Engineer: Our target is an HxlR-type helix-turn-helix domain protein from Actinomycetota, and the binder is a nanobody facing a mostly helical site.

Target sequence: MEVTVSSCDVREVLDLVADKWSLFIVANLSDGPRRFTELKRAVDGVSQRMLTVTLRRLERDGILLRTVHAVMPPHVTYELTPLGTSLLHAAAPLIAWSNGNLEQVAAARAAYDAG

Starting nanobody, numbered sequentially along the chain: QVQLQESGGGLVQAGGSLRLSCAASGRTGIIMLMGWYRQAPGKEREFVATINFFGSIKYADSVKGRFTISRDNAKNTVYLQMNSLKPEDTAVYYCAATKRYYPRDYLDNEDIMSYWGQGTQVTVSS

Backbone model:
């Protein structure tokens, strides 16, 4: 079974960094495993539906691991994989650039919209 | 499991500058938030500045425009460039950190910090 570069688009990976919810979810897993309800509470404004969809995508892409604990009552946790941790390290400089330039971007946007 | 070590303190004349450093070691992983607090003799410890892993920064009003916080994520090190120092800045400066992500409203909340350094003395003479 061969996997080629053409089967995995770099733009799809970059969308994880640009997605409003994915970054916040990944950041909230940086210090250890969390349950769904803990993530829902920690990620301000996320709906249950959006959290479900986003966690499923992150699991599919190998960014987090979903574990079902066979205890009574059973429960599920989510945690970062090594790939997920490396994604945070890779994304941080870009996000820092964004944070440092928010005022300039806002000013440019206001000027464009006025003209 | 995480140890914080401050350096760069000392004696300086008013109007001068100092640069503090704080390196984290041990079982660090990602250190989501790092920052500085200070305590003058006879006063409560107060917030100075924090910076998170993504570069979000908060300063105390008393130091805005004079102090600059920065970090090197690869080295797990936070820096505080202190310019235009005043005698009122005289204090023991403590490095503080947490691994947990917190939203912006919590960046000056001392209670979220899990690890503290031993402190470094900064003395500003008039």
């Amino acid at each position: 079974m061969e996997v080629t570069v053409s089967s995995c688009d770099v733009r799809e990976v970059l969308d994880l960094v640009a997605d409003k919810w994915s970054l916040f979810i990944v950041a909230n897993l940086s210090d250890g495993p969390r349950r769904f309800t803990e993530l829902k509470r920690a990620v301000d404004g996320v709906s249950q539906r959006m959290l479900t969809v986003t966690l499923r995508r992150l699991e599919r892409d190998g960014i987090l691991l979903r574990t079902v604990h066979a205890v009574m009552p059973p429960h599920v946790t989510y945690e970062l994989t090594p790939l997920g941790t490396s994604l945070l390290h890779a994304a941080a400089p870009l996000i820092a650039w964004s944070n440092g330039n928010l005022e300039q971007v806002a000013a440019a946007r206001a000027a464009y919209d006025a003209g | 499991q995480v140890q914080l070590q401050e350096s760069g303190g000392g004696l300086v004349q008013a109007g001068g500058s100092l640069r503090l450093s704080c390196a984290a070691s041990g079982r660090t992983g990602i250190i989501m938030l790092m920052g500085w607090y200070r305590q003058a003799p006879g006063k409560e410890r107060e917030f100075v500045a924090t910076i998170n892993f993504f570069g979000s920064i908060k300063y105390a009003d008393s130091v805005k425009g004079r102090f600059t916080i920065s970090r090197d994520n690869a080295k797990n090190t936070v820096y505080l460039q202190m310019n235009s120092l005043k005698p009122e800045d005289t204090a023991v400066y403590y490095c503080a950190a947490t691994k947990r992500y917190y939203p912006r409203d919590y960046l000056d909340n001392e209670d979220i910090m899990s690890y503290w350094g031993q402190g470094t003395q900064v003395t500003v003479s008039s």

Analyst: The site combines nonpolar target residues, including Phe24, Ala27, Leu88, Ala92 and Ile95, with polar ones such as Asn28, His89 and Asn99, plus Asp31 and Arg34 in a loop. All structures and binding changes here are computed, not measured.

Engineer: Would swapping the starting design for the I30V, Y101M variant improve our hit?

Analyst: No, a large predicted setback. Binder Ile30 in CDR1 rests against target Thr85, Leu88 and His89, while binder Tyr101 in CDR3 covers target Ala27 and Asn28. Shortening one and removing the other's ring may weaken both patches, but the variant has no reliable placement to show this.

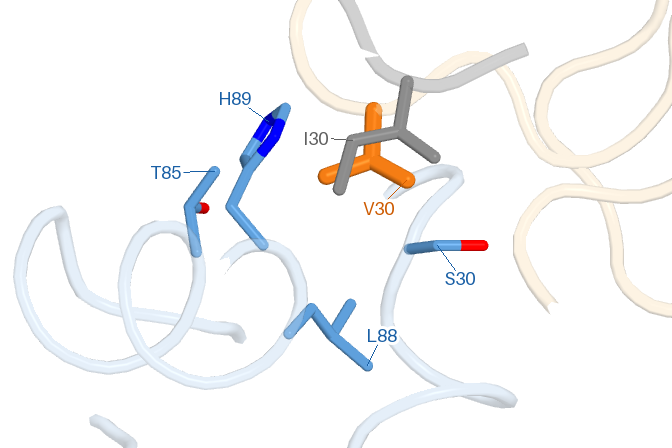
I30V near target Thr85, Leu88 and His89, with the old side chain gray, the new one orange and target residues blue. Each close-up shows one of several predicted models, with close polar atoms joined by dashes; some don't hold up in repeat predictions, and the text doesn't count them.

Engineer: Is R100K with Y101F likely to make the binder stickier?

Analyst: No, it is predicted to be far less sticky. Binder Arg100 in CDR3 touches target Asp31, near the like-charged Arg34. Lysine keeps the charge but loses the broad guanidinium group, and phenylalanine drops tyrosine's hydroxyl. This pair alone cannot separate those effects.

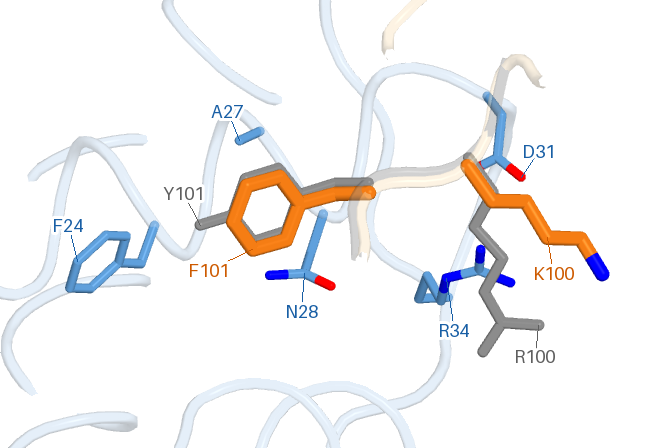
R100K and Y101F laid onto the earlier pose, near target Phe24, Asn28, Asp31 and Arg34.

Engineer: Is F53L with F54Y a gain, a loss or neutral for binding?

Analyst: A large computed loss. In the binder's CDR2, Phe53 meets target Leu88, His89 and Ala92, and Phe54 nestles among target Ala27, Leu88, Ala92 and Ile95. Leucine may cover too little, and a hydroxyl may be costly to bury.

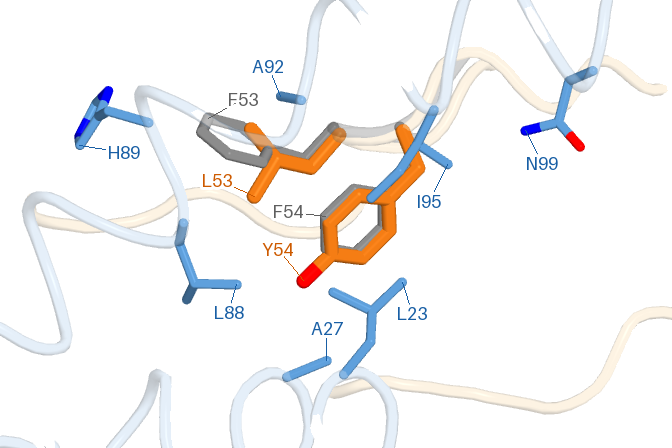
F53L and F54Y laid onto the earlier pose, near target Leu88, His89, Ala92 and Ile95.

Engineer: Would S56R with R100N be an improvement?

Analyst: No, a major modelled setback. Binder Ser56 only grazes target Asn99, so arginine adds bulk and charge at a light contact. Meanwhile, the short, neutral asparagine may not reach target Asp31.

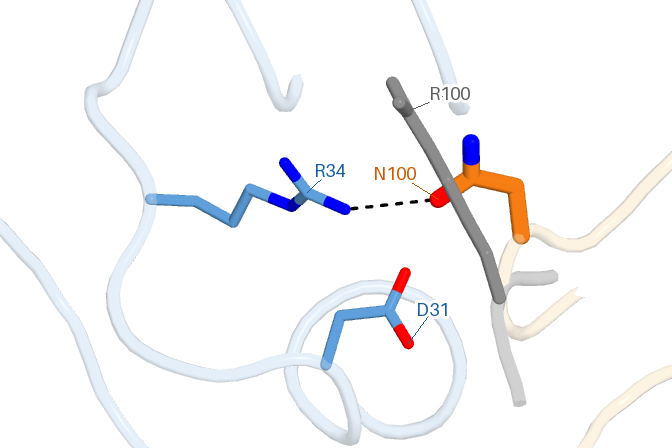
R100N beside target Asp31 and Arg34.

Engineer: Should F54M with Y101W bind more tightly?

Analyst: No, much weaker binding is expected. Both original rings touch target Ala27. Flexible methionine and bulky tryptophan remain hydrophobic, which suggests that shape matters at one or both positions.

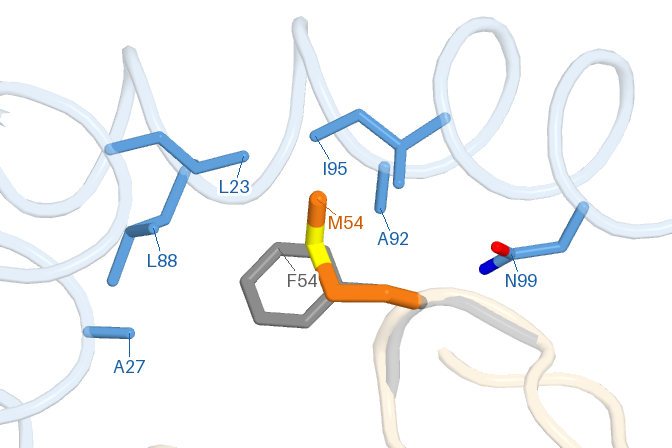
F54M laid onto the earlier pose, among target Ala27, Leu88, Ala92 and Ile95.

Engineer: How would you label G55L with S56L?

Analyst: A predicted gain, making this the current lead. Two marginal CDR2 contacts fill out: binder Leu55 lies against target Ala96, and binder Leu56 against target Asn99. The added packing may outweigh a lost backbone hydrogen bond between binder Phe54 and target Ala96, though neither mutation can take sole credit.

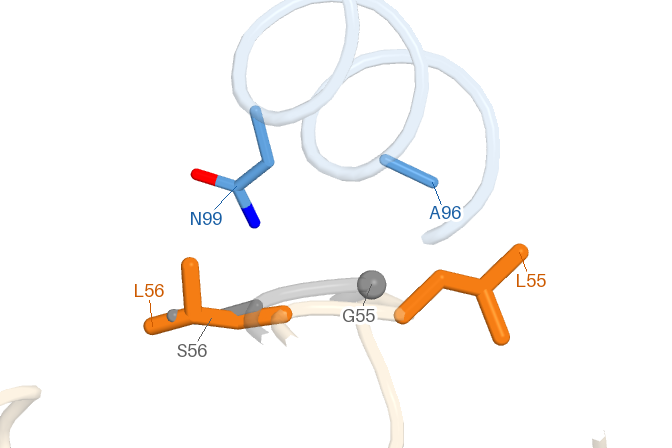
G55L and S56L beside target Ala96 and Asn99.

Engineer: Would adding F53H and F54N improve the current lead?

Analyst: No, a severe predicted setback. The binder's two phenylalanines together cover target Ala27, Leu88, His89, Ala92 and Ile95. Smaller, polar replacements probably suit that largely nonpolar surface poorly.

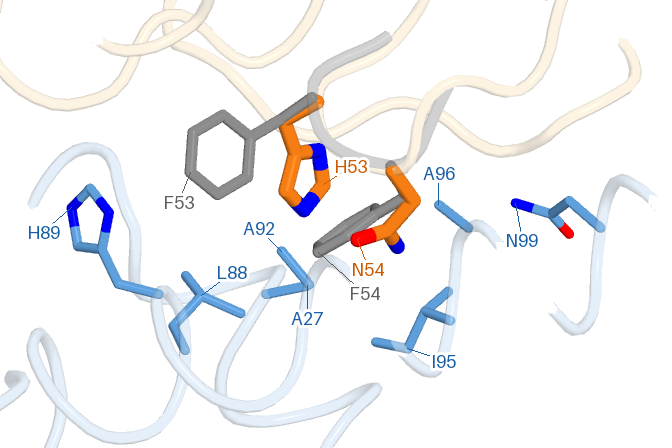
F53H and F54N laid onto the earlier pose, near target Leu88, His89, Ala92 and Ile95.

Engineer: Is F54R with K99R likely to be stickier?

Analyst: No, far less sticky in the prediction. Binder Lys99 only brushes target Ser30 and Asp31, and arginine preserves its charge. Putting a charge where binder Phe54 meets target Leu88 and Ile95 seems the likelier problem, although it is not isolated.

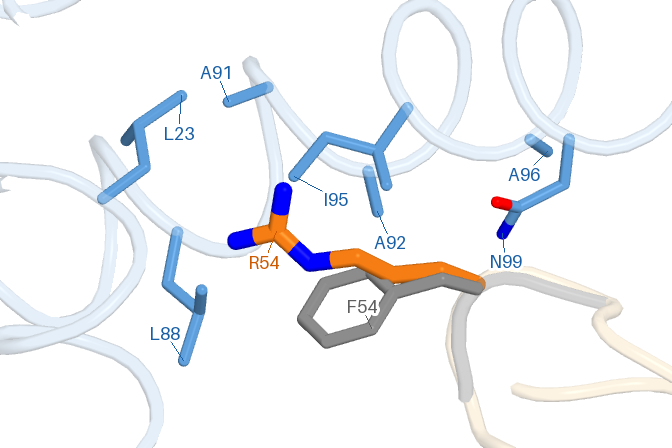
F54R laid onto the earlier pose, among target Leu23, Leu88, Ala92 and Ile95.

Engineer: Gain, loss or neutral for L56E with Y101E?

Analyst: A heavy modelled loss. Binder Leu56 leans on target Asn99, and binder Tyr101 on target Ala27 and Asn28. None of those partners offers a positive charge, so the glutamates may shed water for little return.

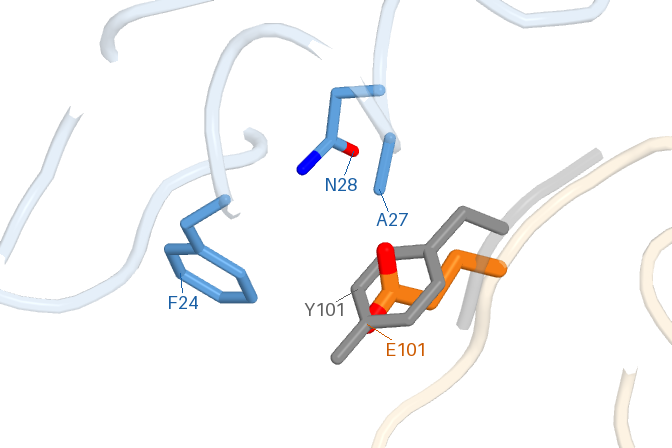
Y101E laid onto the earlier pose, beside target Phe24, Ala27 and Asn28.

Engineer: Would switching to L56F with R100W help?

Analyst: No, a large setback is predicted. In the current lead, binder Arg100 forms a salt bridge with target Asp31, which tryptophan cannot replace. Phenylalanine may also fit less well than leucine against target Asn99.

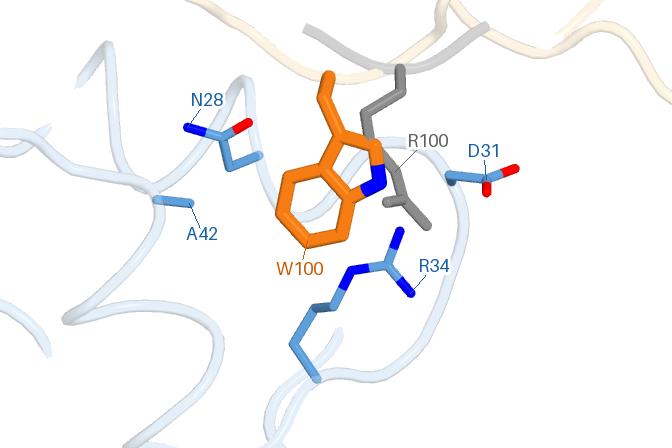
R100W near target Asn28, Asp31 and Arg34.

Engineer: Might I30Y with R100T strengthen the grip?

Analyst: No, the computed grip is much weaker. Threonine cannot keep that salt bridge, and tyrosine may crowd target Leu88 and His89, where binder Ile30 sits.

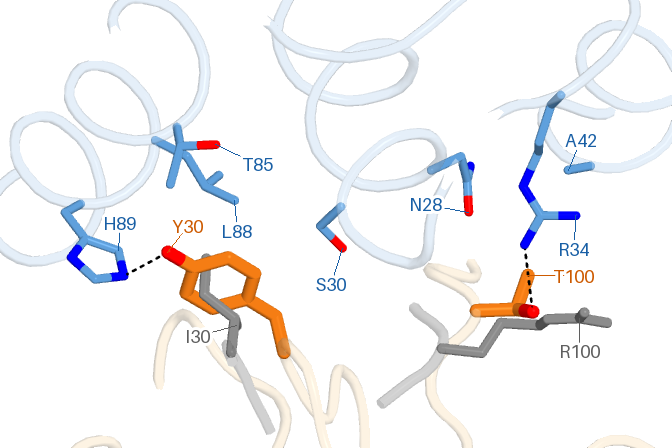
I30Y and R100T, with target Asn28, Arg34, Leu88 and His89.

Engineer: What label does I30L with L56D get?

Analyst: A large predicted loss. Leucine matches isoleucine's size but branches differently, possibly disturbing the fit at target Leu88 and His89. Aspartate puts a short, charged group in place of the nonpolar contact with target Asn99. Either could be responsible.

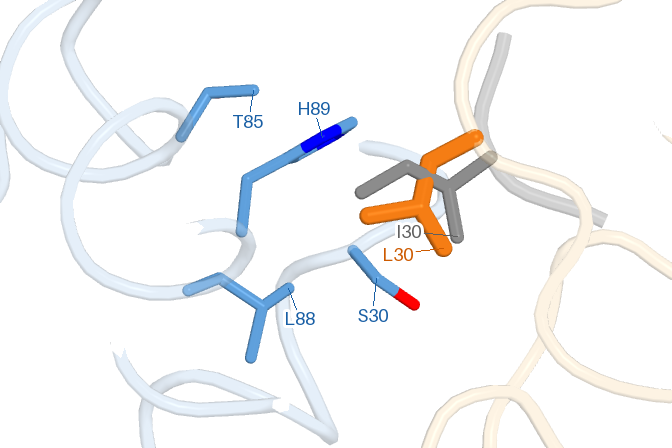
I30L near target Thr85, Leu88 and His89.

Engineer: Would L55V with R100N improve our hit?

Analyst: No, a major computed setback. Valine shortens the side chain touching target Ala96, and asparagine removes the charge facing target Asp31. Both variants containing R100N fare badly, which casts suspicion on it, though each carries another mutation.

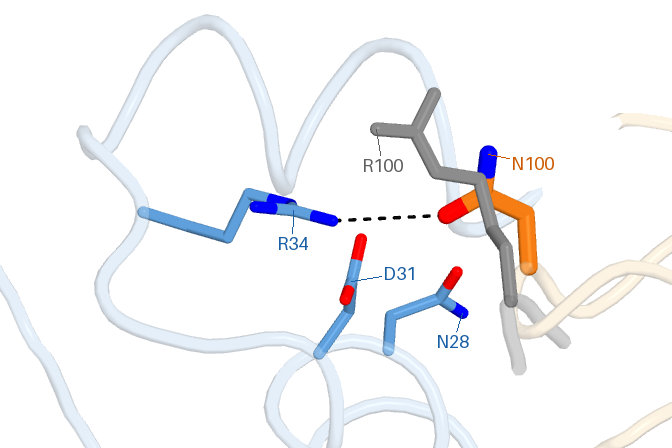
R100N near target Asn28, Asp31 and Arg34.

Engineer: Is L55G with Y101F likely to make the binder stickier?

Analyst: Yes, it is predicted to be stickier and becomes the current lead, retaining S56L. The restored binder Gly55 only skims target Ala96 and Asn99. Binder Phe101 keeps the contacts with target Ala27 and Asn28 and adds target Phe24, plausibly a good partner for a ring without a hydroxyl. Y101F also appears in the poor variant with R100K, so lysine may be the liability there, although that variant also lacks binder Leu56.

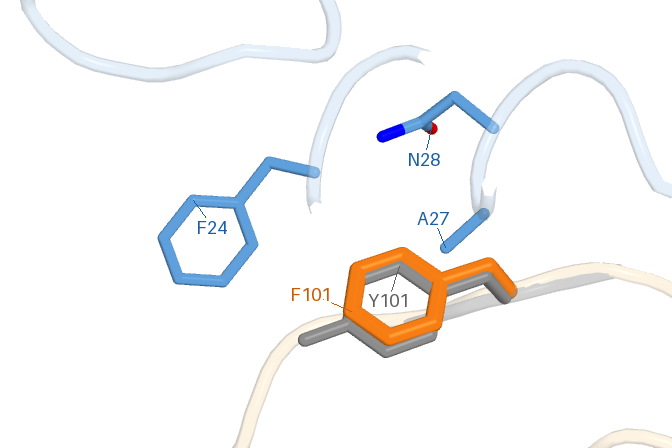
Y101F beside target Phe24, Ala27 and Asn28.

Engineer: And I30H with G55T: gain, loss or neutral?

Analyst: A large modelled loss. Histidine puts a polar ring where binder Ile30 meets target Thr85, Leu88 and His89. Threonine adds branching close to the backbone near target Ala96 and Asn99. Leucine is tolerated there, so bulk alone is an unlikely explanation, and without a dependable pose the cause stays open.

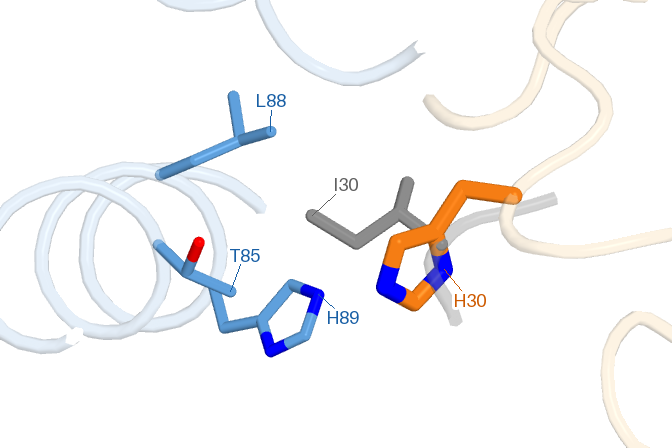
I30H beside target Thr85, Leu88 and His89.

Engineer: Which design comes out best overall?

Analyst: The one carrying S56L and Y101F. Its predicted binding is far better than the starting design's, with moderate confidence in the interface.

Final sequence: QVQLQESGGGLVQAGGSLRLSCAASGRTGIIMLMGWYRQAPGKEREFVATINFFGLIKYADSVKGRFTISRDNAKNTVYLQMNSLKPEDTAVYYCAATKRFYPRDYLDNEDIMSYWGQGTQVTVSS

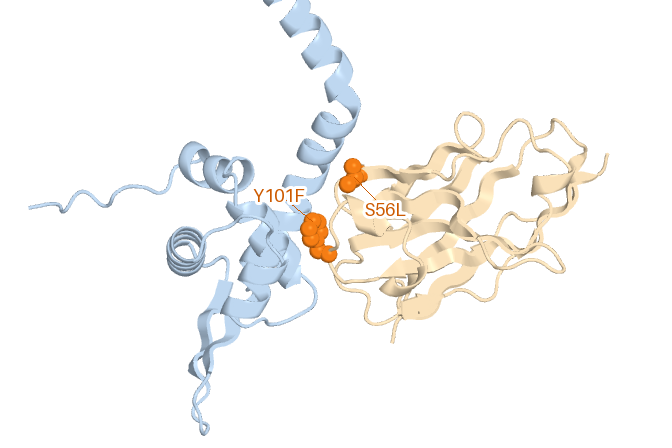
The final complex, with the target pale blue, the binder pale orange and the S56L and Y101F side chains as orange spheres.

Engineer: What does this target want from a binder?

Analyst: The predictions favor a closely fitted hydrophobic core. Binder Phe54 sits among target Leu23, Ala27, Leu88, Ala92 and Ile95, with a backbone hydrogen bond to target Asn99. Binder Phe53 and Ile30 cover the patch around target Leu88 and His89, and binder Met32, never varied, touches target Ala27.

Around that core, they favor binder Leu56 against target Asn99, binder Phe101 against target Phe24, Ala27 and Asn28, and binder Arg100 facing target Asp31. Glycine suffices at binder position 55.

They disfavor variants that replace the binder's Ile30, Phe53, Phe54 or Arg100, even conservatively, or put acidic side chains at 56 or 101. Because the mutations come in pairs, each single-position preference remains an inference.